# Mutating a nanobody against ribosomal protein bL17

The target is large ribosomal subunit protein bL17 from Chloroflexota.

Target sequence: MRHRREGYKLGRDKEQREALYRGLMISLIEHRKIKTTITKCKAIQPYIESLITLGRIDNPHNRRMALSRLASKDAMRALFAFAPEQFKDRSSGYTRITKLGPRIGDGAEMAIIELL

Starting nanobody, numbered sequentially along the chain: QVQLVETGGGLVQPGGSLRLSCTASGFTFDGGYEYWVRQAPGKGLEWLSGIYIKEGQTSYARSVKGRFTISRDNAKNTLYLQMNSLQPDDTAVYFCVKDSDDDDSDHVPIYWGQGTQVTVSS

In silico complex, binder last:
């Protein structure tokens, strides 16, 4: 007999983690540069770069795919407002992470992630 | 409209000193962190120093600790970096960076200046 309760002992569950990452990506698209922990910067970097690759070519299919990933019409529209022009000459490396050292309080290692 | 403007860069001999200034305008809050970051030729960005505006606490990268001093004039809304004992490997474009004061946010927007060139050479 198998017992399937291991999920209740983990910290942030998958749904909460995905919502956090979407919020970070929406904010990065809106503000172009954000400060958060280095762990969160590294976690979202592959996803935001995939979104930018998608956003380089503005068509209805790509808009639907970006909207599906972002779950925000405003963030999707913002992505396509800048990405085709800003990243037309890049093949990779759409983002940069810069370490900022630990924050006051818990000492979490902070960083900037920015759209280039 | 947020704008940050760095001044005070230039050419200096090894062992010399410079003071950089960064004047901020268009901000709607007077809190959060301010930082100095540099980019040497052909290299990535390097964080140098930070200041928490509300409490005045400062931090420094190991590479500049003891040589550089971050400070702020709140009346002029101006951030400073006093750089002493400059060496050729301090040659870079220096940027000021400001975030909003949001103690509970998972993330904050940040703003960059245009940068000021510092060249340390004989």

All structures and binding effects described here are predicted by computation rather than measured in a laboratory.

## H107→Y + V108→T

In the binder's CDR3 loop, H107 rests against target L24, S27 and I34 and hydrogen-bonds to S27. Its neighbor V108 touches target K35, and their backbones share a hydrogen bond. What happens with tyrosine and threonine in these places?

Result: The mutant scores above the starting design and becomes the baseline. Both new residues keep the old contacts. The larger ring may fill its site more fully, or threonine may suit the backbone pairing, but their effects cannot be separated.

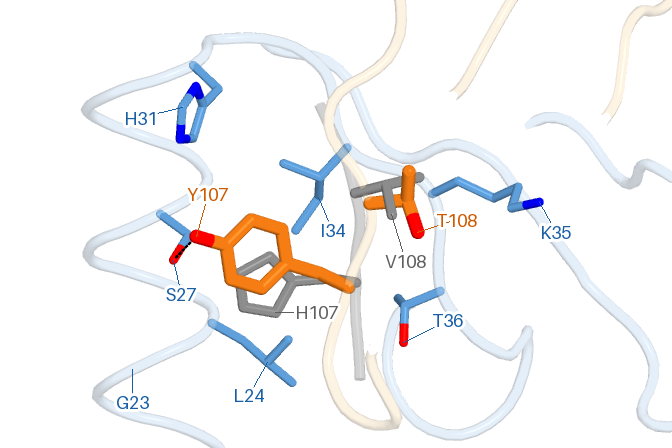
H107→Y + V108→T near target L24, S27, I34 and K35, with old side chains gray, new ones orange and target residues blue. Each close-up shows one of several predicted models, with close polar atoms joined by dashes; the discussion ignores those that don't recur across predictions.

## E55→T + P109→I

Binder E55, in CDR2, has no lasting contact with the target, while P109, in CDR3, leans on target H31. How does the design respond to losing that acid and trading proline for isoleucine?

Result: It scores above the baseline, and both mutations carry forward. T55 stays out of contact, I109 still meets target H31, and binder T108 stops nestling against target K35. The contacts do not explain the gain.

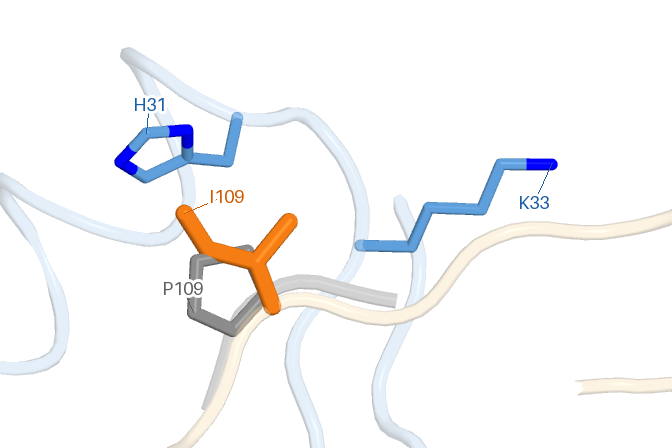
P109→I beside target H31 and K33.

## Y35→L + I109→H

In CDR1, binder Y35 hydrogen-bonds to target K35 and lies against K35 and L100. Binder I109 touches target H31. Can leucine and histidine take over these roles?

Result: This pair scores far below the baseline and is dropped. The binder cannot be placed reliably, so its new contacts are unknown. Leucine lacks tyrosine's ring and hydroxyl, a plausible cost, though histidine may contribute too.

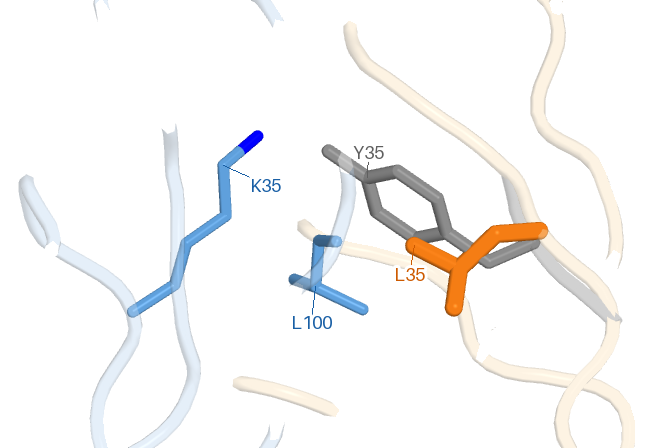
Y35→L laid onto the baseline's pose, near target K35 and L100.

## Y33→N + Y107→F

In the baseline, CDR1 residue Y33 sits against target R103 and I104 and hydrogen-bonds to the I104 backbone. Binder Y107 contacts target L24, S27 and I34, with a hydrogen bond to S27. What if both tyrosines change?

Result: The mutant scores below the baseline, so both tyrosines stay. N33 only grazes target K35, and F107 keeps its neighbors but loses the hydrogen bond. Target K35 also gains packing with binder T108 and loses it with Y35. Lost contacts at either mutated site could account for the decline.

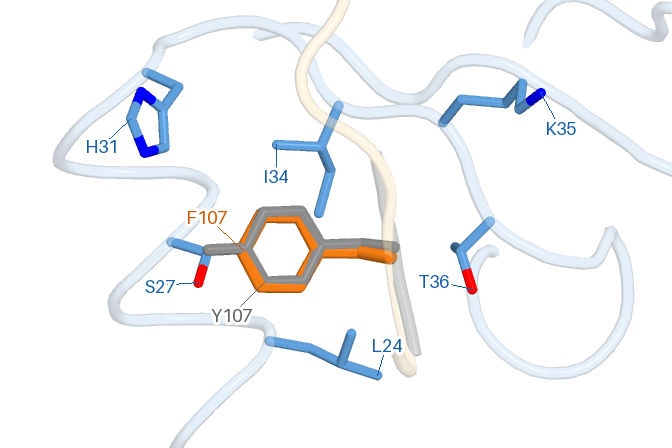
Y107→F among target L24, S27 and I34.

## Y35→L + S105→Q

Binder S105, in CDR3, has no regular partner on the target, whereas Y35 engages target K35 and L100. How does leucine at 35 fare alongside glutamine at 105?

Result: The score falls far below the baseline, with no dependable placement on the target. Neither mutation is kept. Y35→L has now appeared in two large drops with different partners, which points toward the missing tyrosine without isolating it.

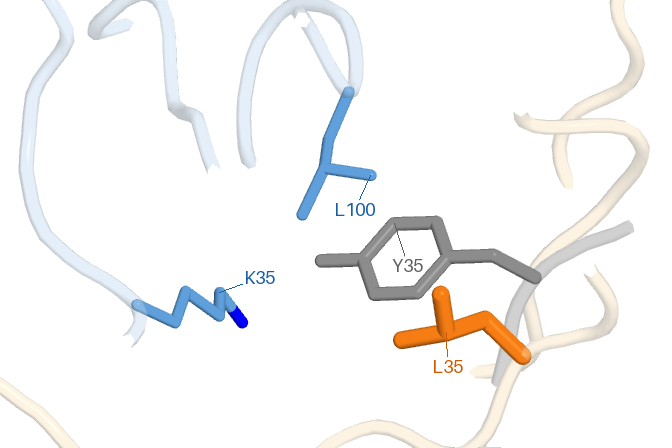
Y35→L next to target K35 and L100.

## Y33→V + Y107→N

The ring of binder Y33 covers target R103 and I104, and that of Y107 covers target L24, S27 and I34. What do a compact, nonpolar valine and a polar asparagine do there?

Result: Together they score far below the baseline and are set aside. The model offers no trustworthy complex. Both side chains are shorter than tyrosine and probably cannot span the same surfaces.

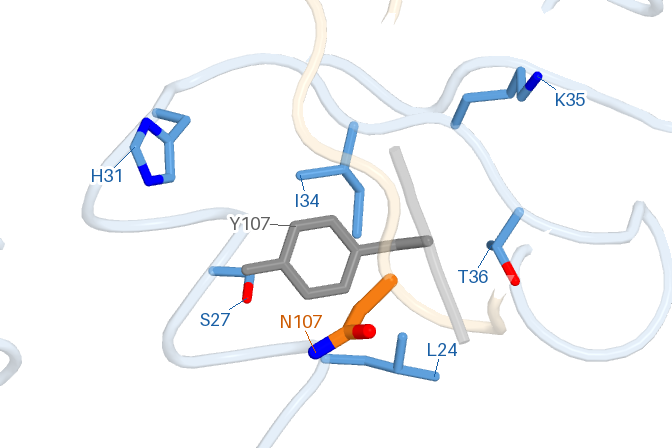
Y107→N with target L24, S27 and I34.

## V97→D

Binder V97, at the start of CDR3, makes no consistent contact with the target. What does a negative charge do here?

Result: Aspartate scores far below the baseline, and valine stays. D97 forms a salt bridge with target K35, but target I104 loses its backbone hydrogen bond to binder Y33 and its contact with Q57 of CDR2. The acid may shift the binder's fit, or be costly to shield from water. A new salt bridge does not guarantee better predicted binding.

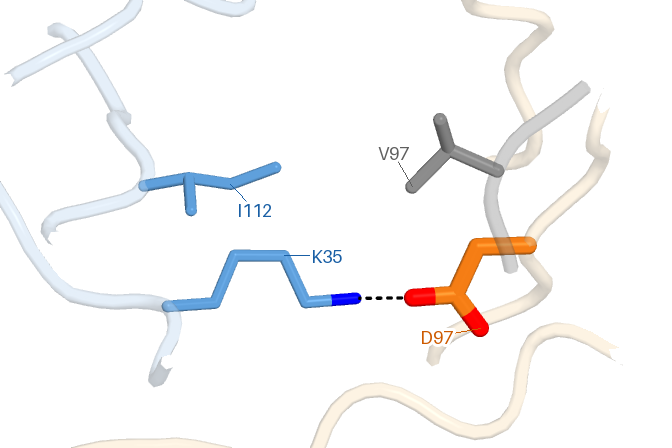
V97→D near target K35 and I112.

## Y33→F

Binder Y33 touches target R103 and I104 and hydrogen-bonds to the latter's backbone. Phenylalanine has the same ring without the hydroxyl. Does that difference matter?

Result: The mutant scores below the baseline and is not kept. F33 still meets target I104, but the hydrogen bond and the R103 contact disappear. This lone mutation isolates the hydroxyl, which probably helps by tying the ring to the target's backbone.

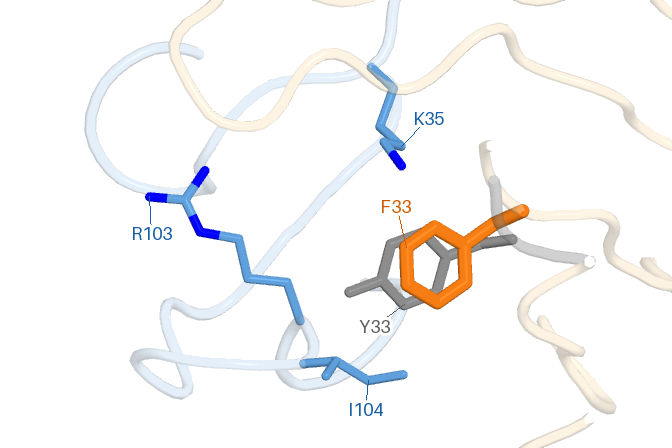
Y33→F beside target K35, R103 and I104.

## D106→P + Y107→N

In CDR3, binder D106 touches target L20, makes a backbone hydrogen bond to T36 and forms a salt bridge with K40. Next to it, Y107 lies on target L24, S27 and I34. How do proline and asparagine compare?

Result: They score far below the baseline, which stands, and the binding arrangement is uncertain. Proline removes the charge and constrains the backbone, while asparagine offers little nonpolar surface. Either could unsettle this stretch of the loop.

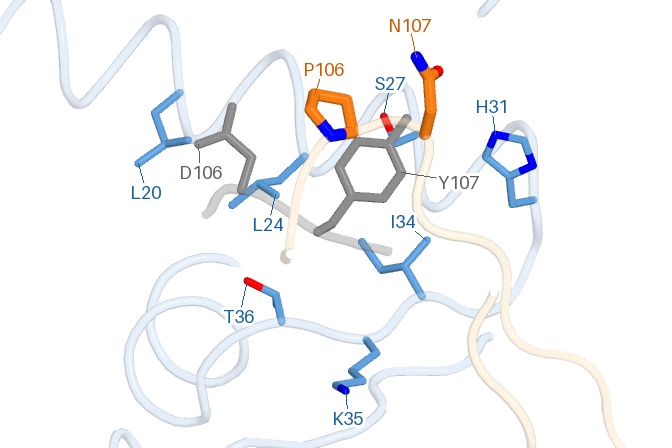
D106→P + Y107→N laid onto the baseline's pose, near target L20, L24, S27, I34 and T36.

## I110→L

Further along CDR3, binder I110 contacts target K33, K35 and I112. Leucine has the same atoms, with its branch one carbon farther from the backbone. What comes of that rearrangement?

Result: Leucine scores above the baseline, and this mutant becomes the new baseline. L110 retains target K35 and I112 but leaves K33. Its shape may fit better against the isoleucine and the hydrocarbon stem of the lysine, although the contacts alone do not show why.

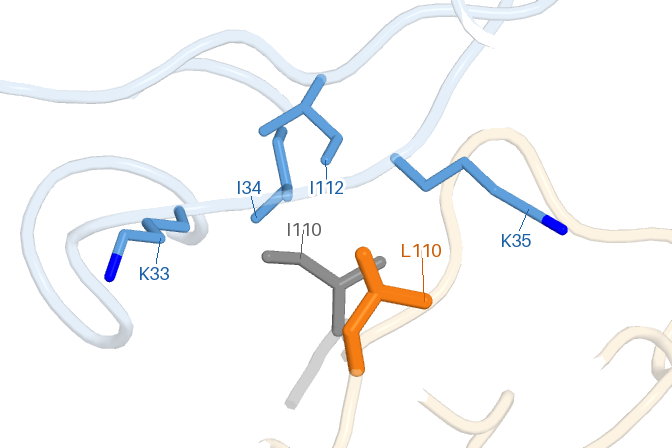
I110→L with target K33, K35 and I112.

## T108→R

In the current baseline, binder T108 rests against target K35 and pairs with it through a backbone hydrogen bond. What happens when arginine sits beside this lysine?

Result: The mutant scores about level with the baseline, so threonine remains. R108 preserves both interactions while bringing its positive charge close to that of target K35. The position probably tolerates this because its hydrogen bond needs no particular side chain.

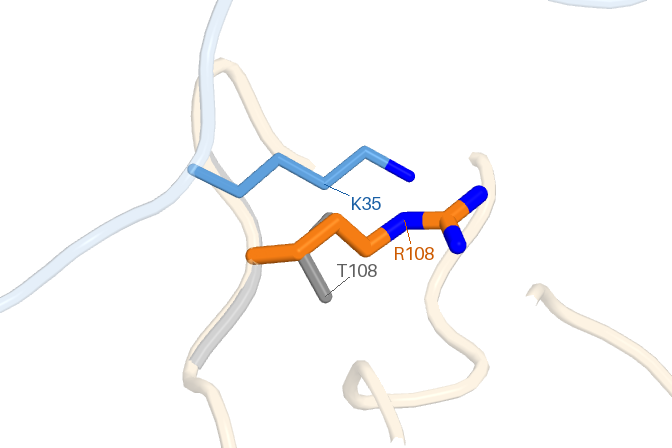
T108→R beside target K35.

## Y33→D + D103→S

Binder Y33 engages target R103 and I104, while D103, in CDR3, has no stable target contact. What follows from adding an acid at 33 and removing one at 103?

Result: The pair scores far below the baseline and is discarded. D33 leaves the old partners for a salt bridge with target K35, and S103 remains unengaged. Losing the tyrosine's contacts seems the likelier cause, though an indirect effect of serine is possible.

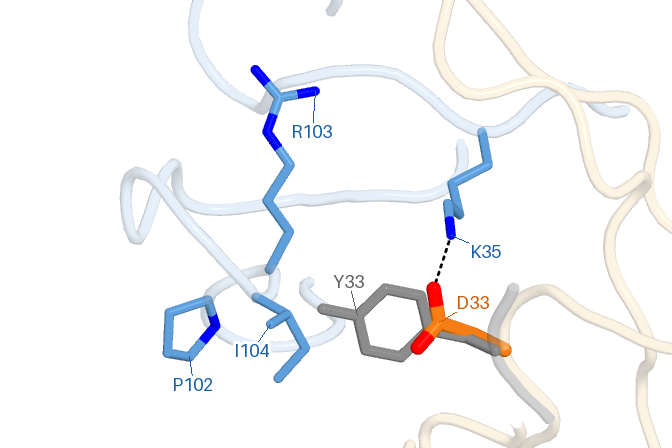
Y33→D near target K35, R103 and I104.

## D106→Y + I109→R

Binder D106 meets target L20 and T36 and pairs its charge with K40. Binder I109 lies against target H31. How are the larger tyrosine and arginine received?

Result: This mutant scores below the baseline and goes no further. Y106 keeps the contact with target L20 and the backbone hydrogen bond to T36, and R109 still touches target H31. The missing salt bridge to target K40 is a reasonable explanation, but arginine may carry its own cost.

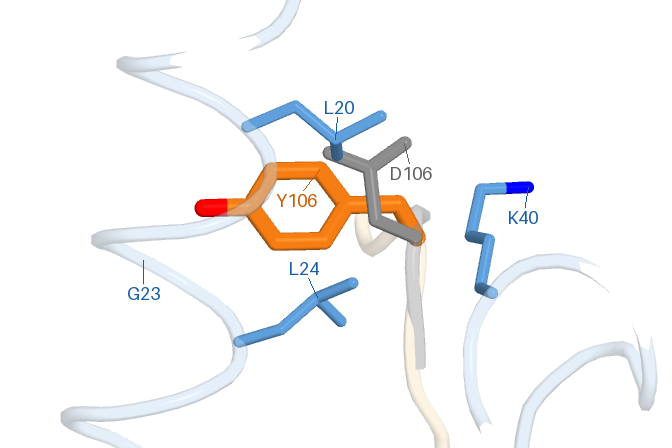
D106→Y among target L20, L24 and K40.

## Y107→H + L110→W

Binder Y107 occupies the patch formed by target L24, S27 and I34, and L110 meets target K35 and I112. What if the original histidine returns at 107, with tryptophan at 110?

Result: The combination scores far below the baseline and yields no credible binding geometry, so neither change is adopted. Histidine made the same contacts as tyrosine in the starting design, which suggests that bulky tryptophan may crowd its site. The smaller ring at 107 could add to the loss.

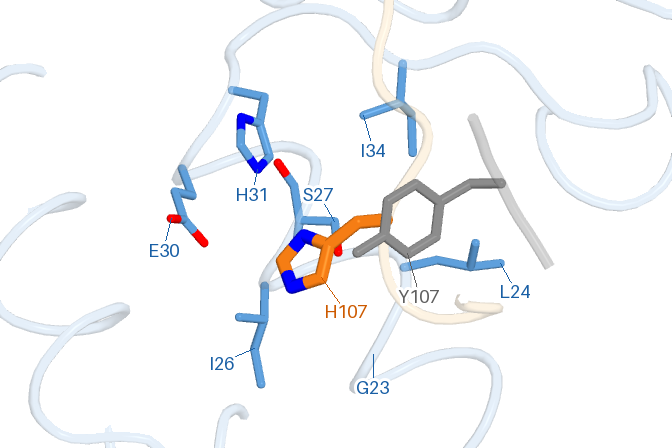
Y107→H laid onto the baseline's pose, near target L24, S27, H31 and I34.

## Y33→D + T108→V

Binder Y33 reaches target R103 and I104, and T108 runs alongside target K35. How does aspartate at 33 fare with the original valine restored at 108?

Result: The score lands far below the baseline, which is unchanged. D33 again makes a salt bridge with target K35, while V108 keeps threonine's contacts. Both mutants carrying D33 drop steeply, suggesting that this charge pair cannot replace the tyrosine's ring and hydrogen bond.

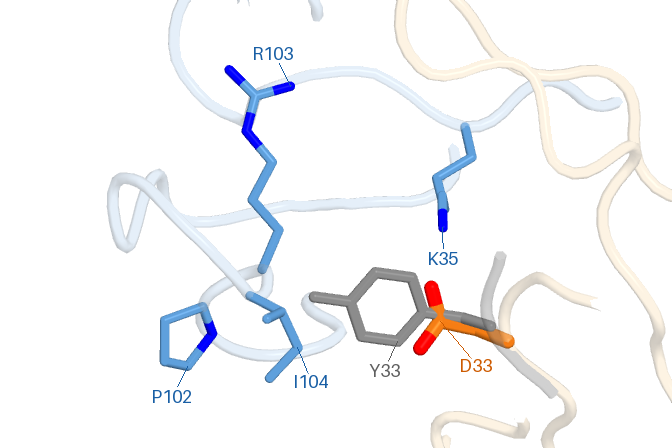
Y33→D with target K35, P102, R103 and I104.

## Y35→E + Y107→D

Binder Y35 hydrogen-bonds to target K35 and touches L100. Binder Y107 hydrogen-bonds to target S27 and touches L24 and I34. Can acidic side chains serve at these sites?

Result: The acids score far below the baseline and are left behind. No reliable pose emerges to show their contacts. Although glutamate could in principle pair with lysine, both sites include nonpolar surfaces that probably suit a ring better than a charge.

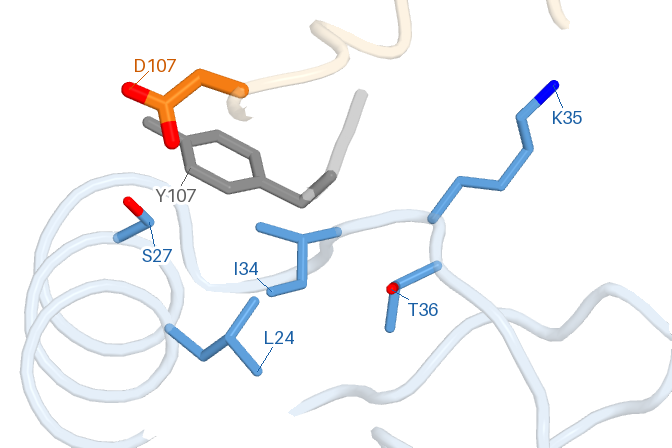
Y107→D laid onto the baseline's pose, beside target L24, S27 and I34.

## Y33→I + Y107→V

Binder Y33 combines packing with a hydrogen bond around target I104, as Y107 does around target S27. What happens with branched, nonpolar residues at both positions?

Result: The mutant scores below the baseline, and the tyrosines are retained. I33 merely brushes target K35, while V107 contacts target L24, S27 and I34 without a hydrogen bond. Elsewhere, binder L45 gains contact with target K33, and binder Y52 hydrogen-bonds to the target's I104 backbone. These additions apparently do not offset the losses.

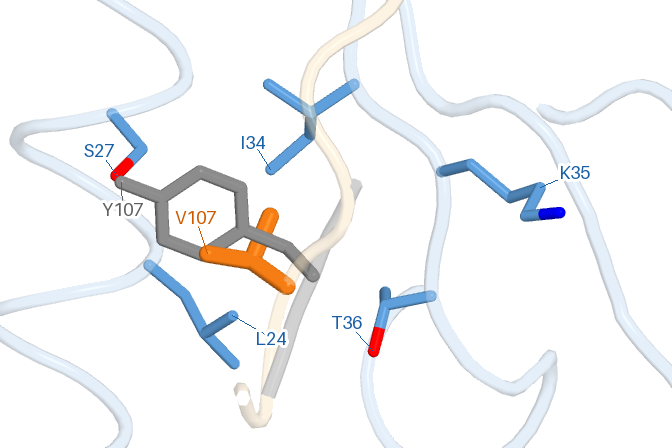
Y107→V near target L24, S27 and I34.

## The final design and what bL17 asks of a binder

The best design carries E55→T + H107→Y + V108→T + P109→I + I110→L. It scores far above the starting nanobody, and its interface is predicted with moderate confidence.

Final sequence: QVQLVETGGGLVQPGGSLRLSCTASGFTFDGGYEYWVRQAPGKGLEWLSGIYIKTGQTSYARSVKGRFTISRDNAKNTLYLQMNSLQPDDTAVYFCVKDSDDDDSDYTILYWGQGTQVTVSS

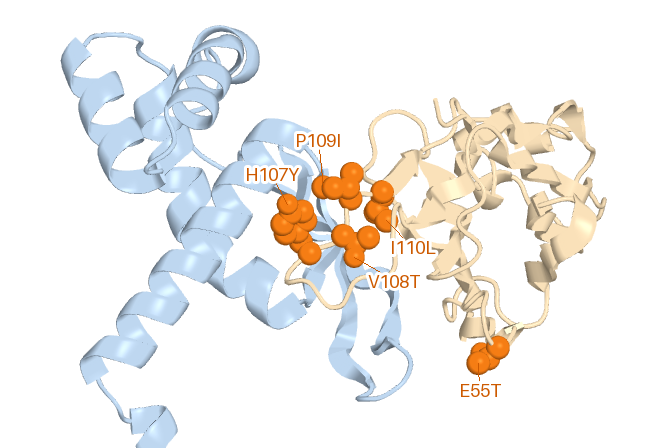
The whole final complex, with the target pale blue, the binder pale orange and the side chains that differ from the start as orange spheres.

The predictions favor tyrosines at binder positions 33, 35 and 107, each combining a broad contact surface with a hydrogen bond, to target I104, K35 and S27 respectively. The evidence is cleanest at 33, where removing only the hydroxyl lowers predicted binding. The other two are tested only in combinations.

Along CDR3, the predictions favor leucine over isoleucine at 110, against target K35 and I112. Less directly, they support aspartate at 106, opposite target K40, and isoleucine at 109, against target H31. Position 108 appears to work mainly through its backbone and accepts threonine or arginine. Around this core, binder Y52 and Q57 touch target I104, and framework residues L45, W47 and W112 rest on the target's strands, though their preferences are untested.

The predictions argue against replacing the interface tyrosines with smaller or acidic residues and, more tentatively, against proline at 106 or tryptophan at 110. They also discourage adding acids at 33 or 97 to reach target K35, which already has a salt bridge with binder D99. Every mutant modelled with such a new bridge gives up contacts at target I104 and scores far below its baseline.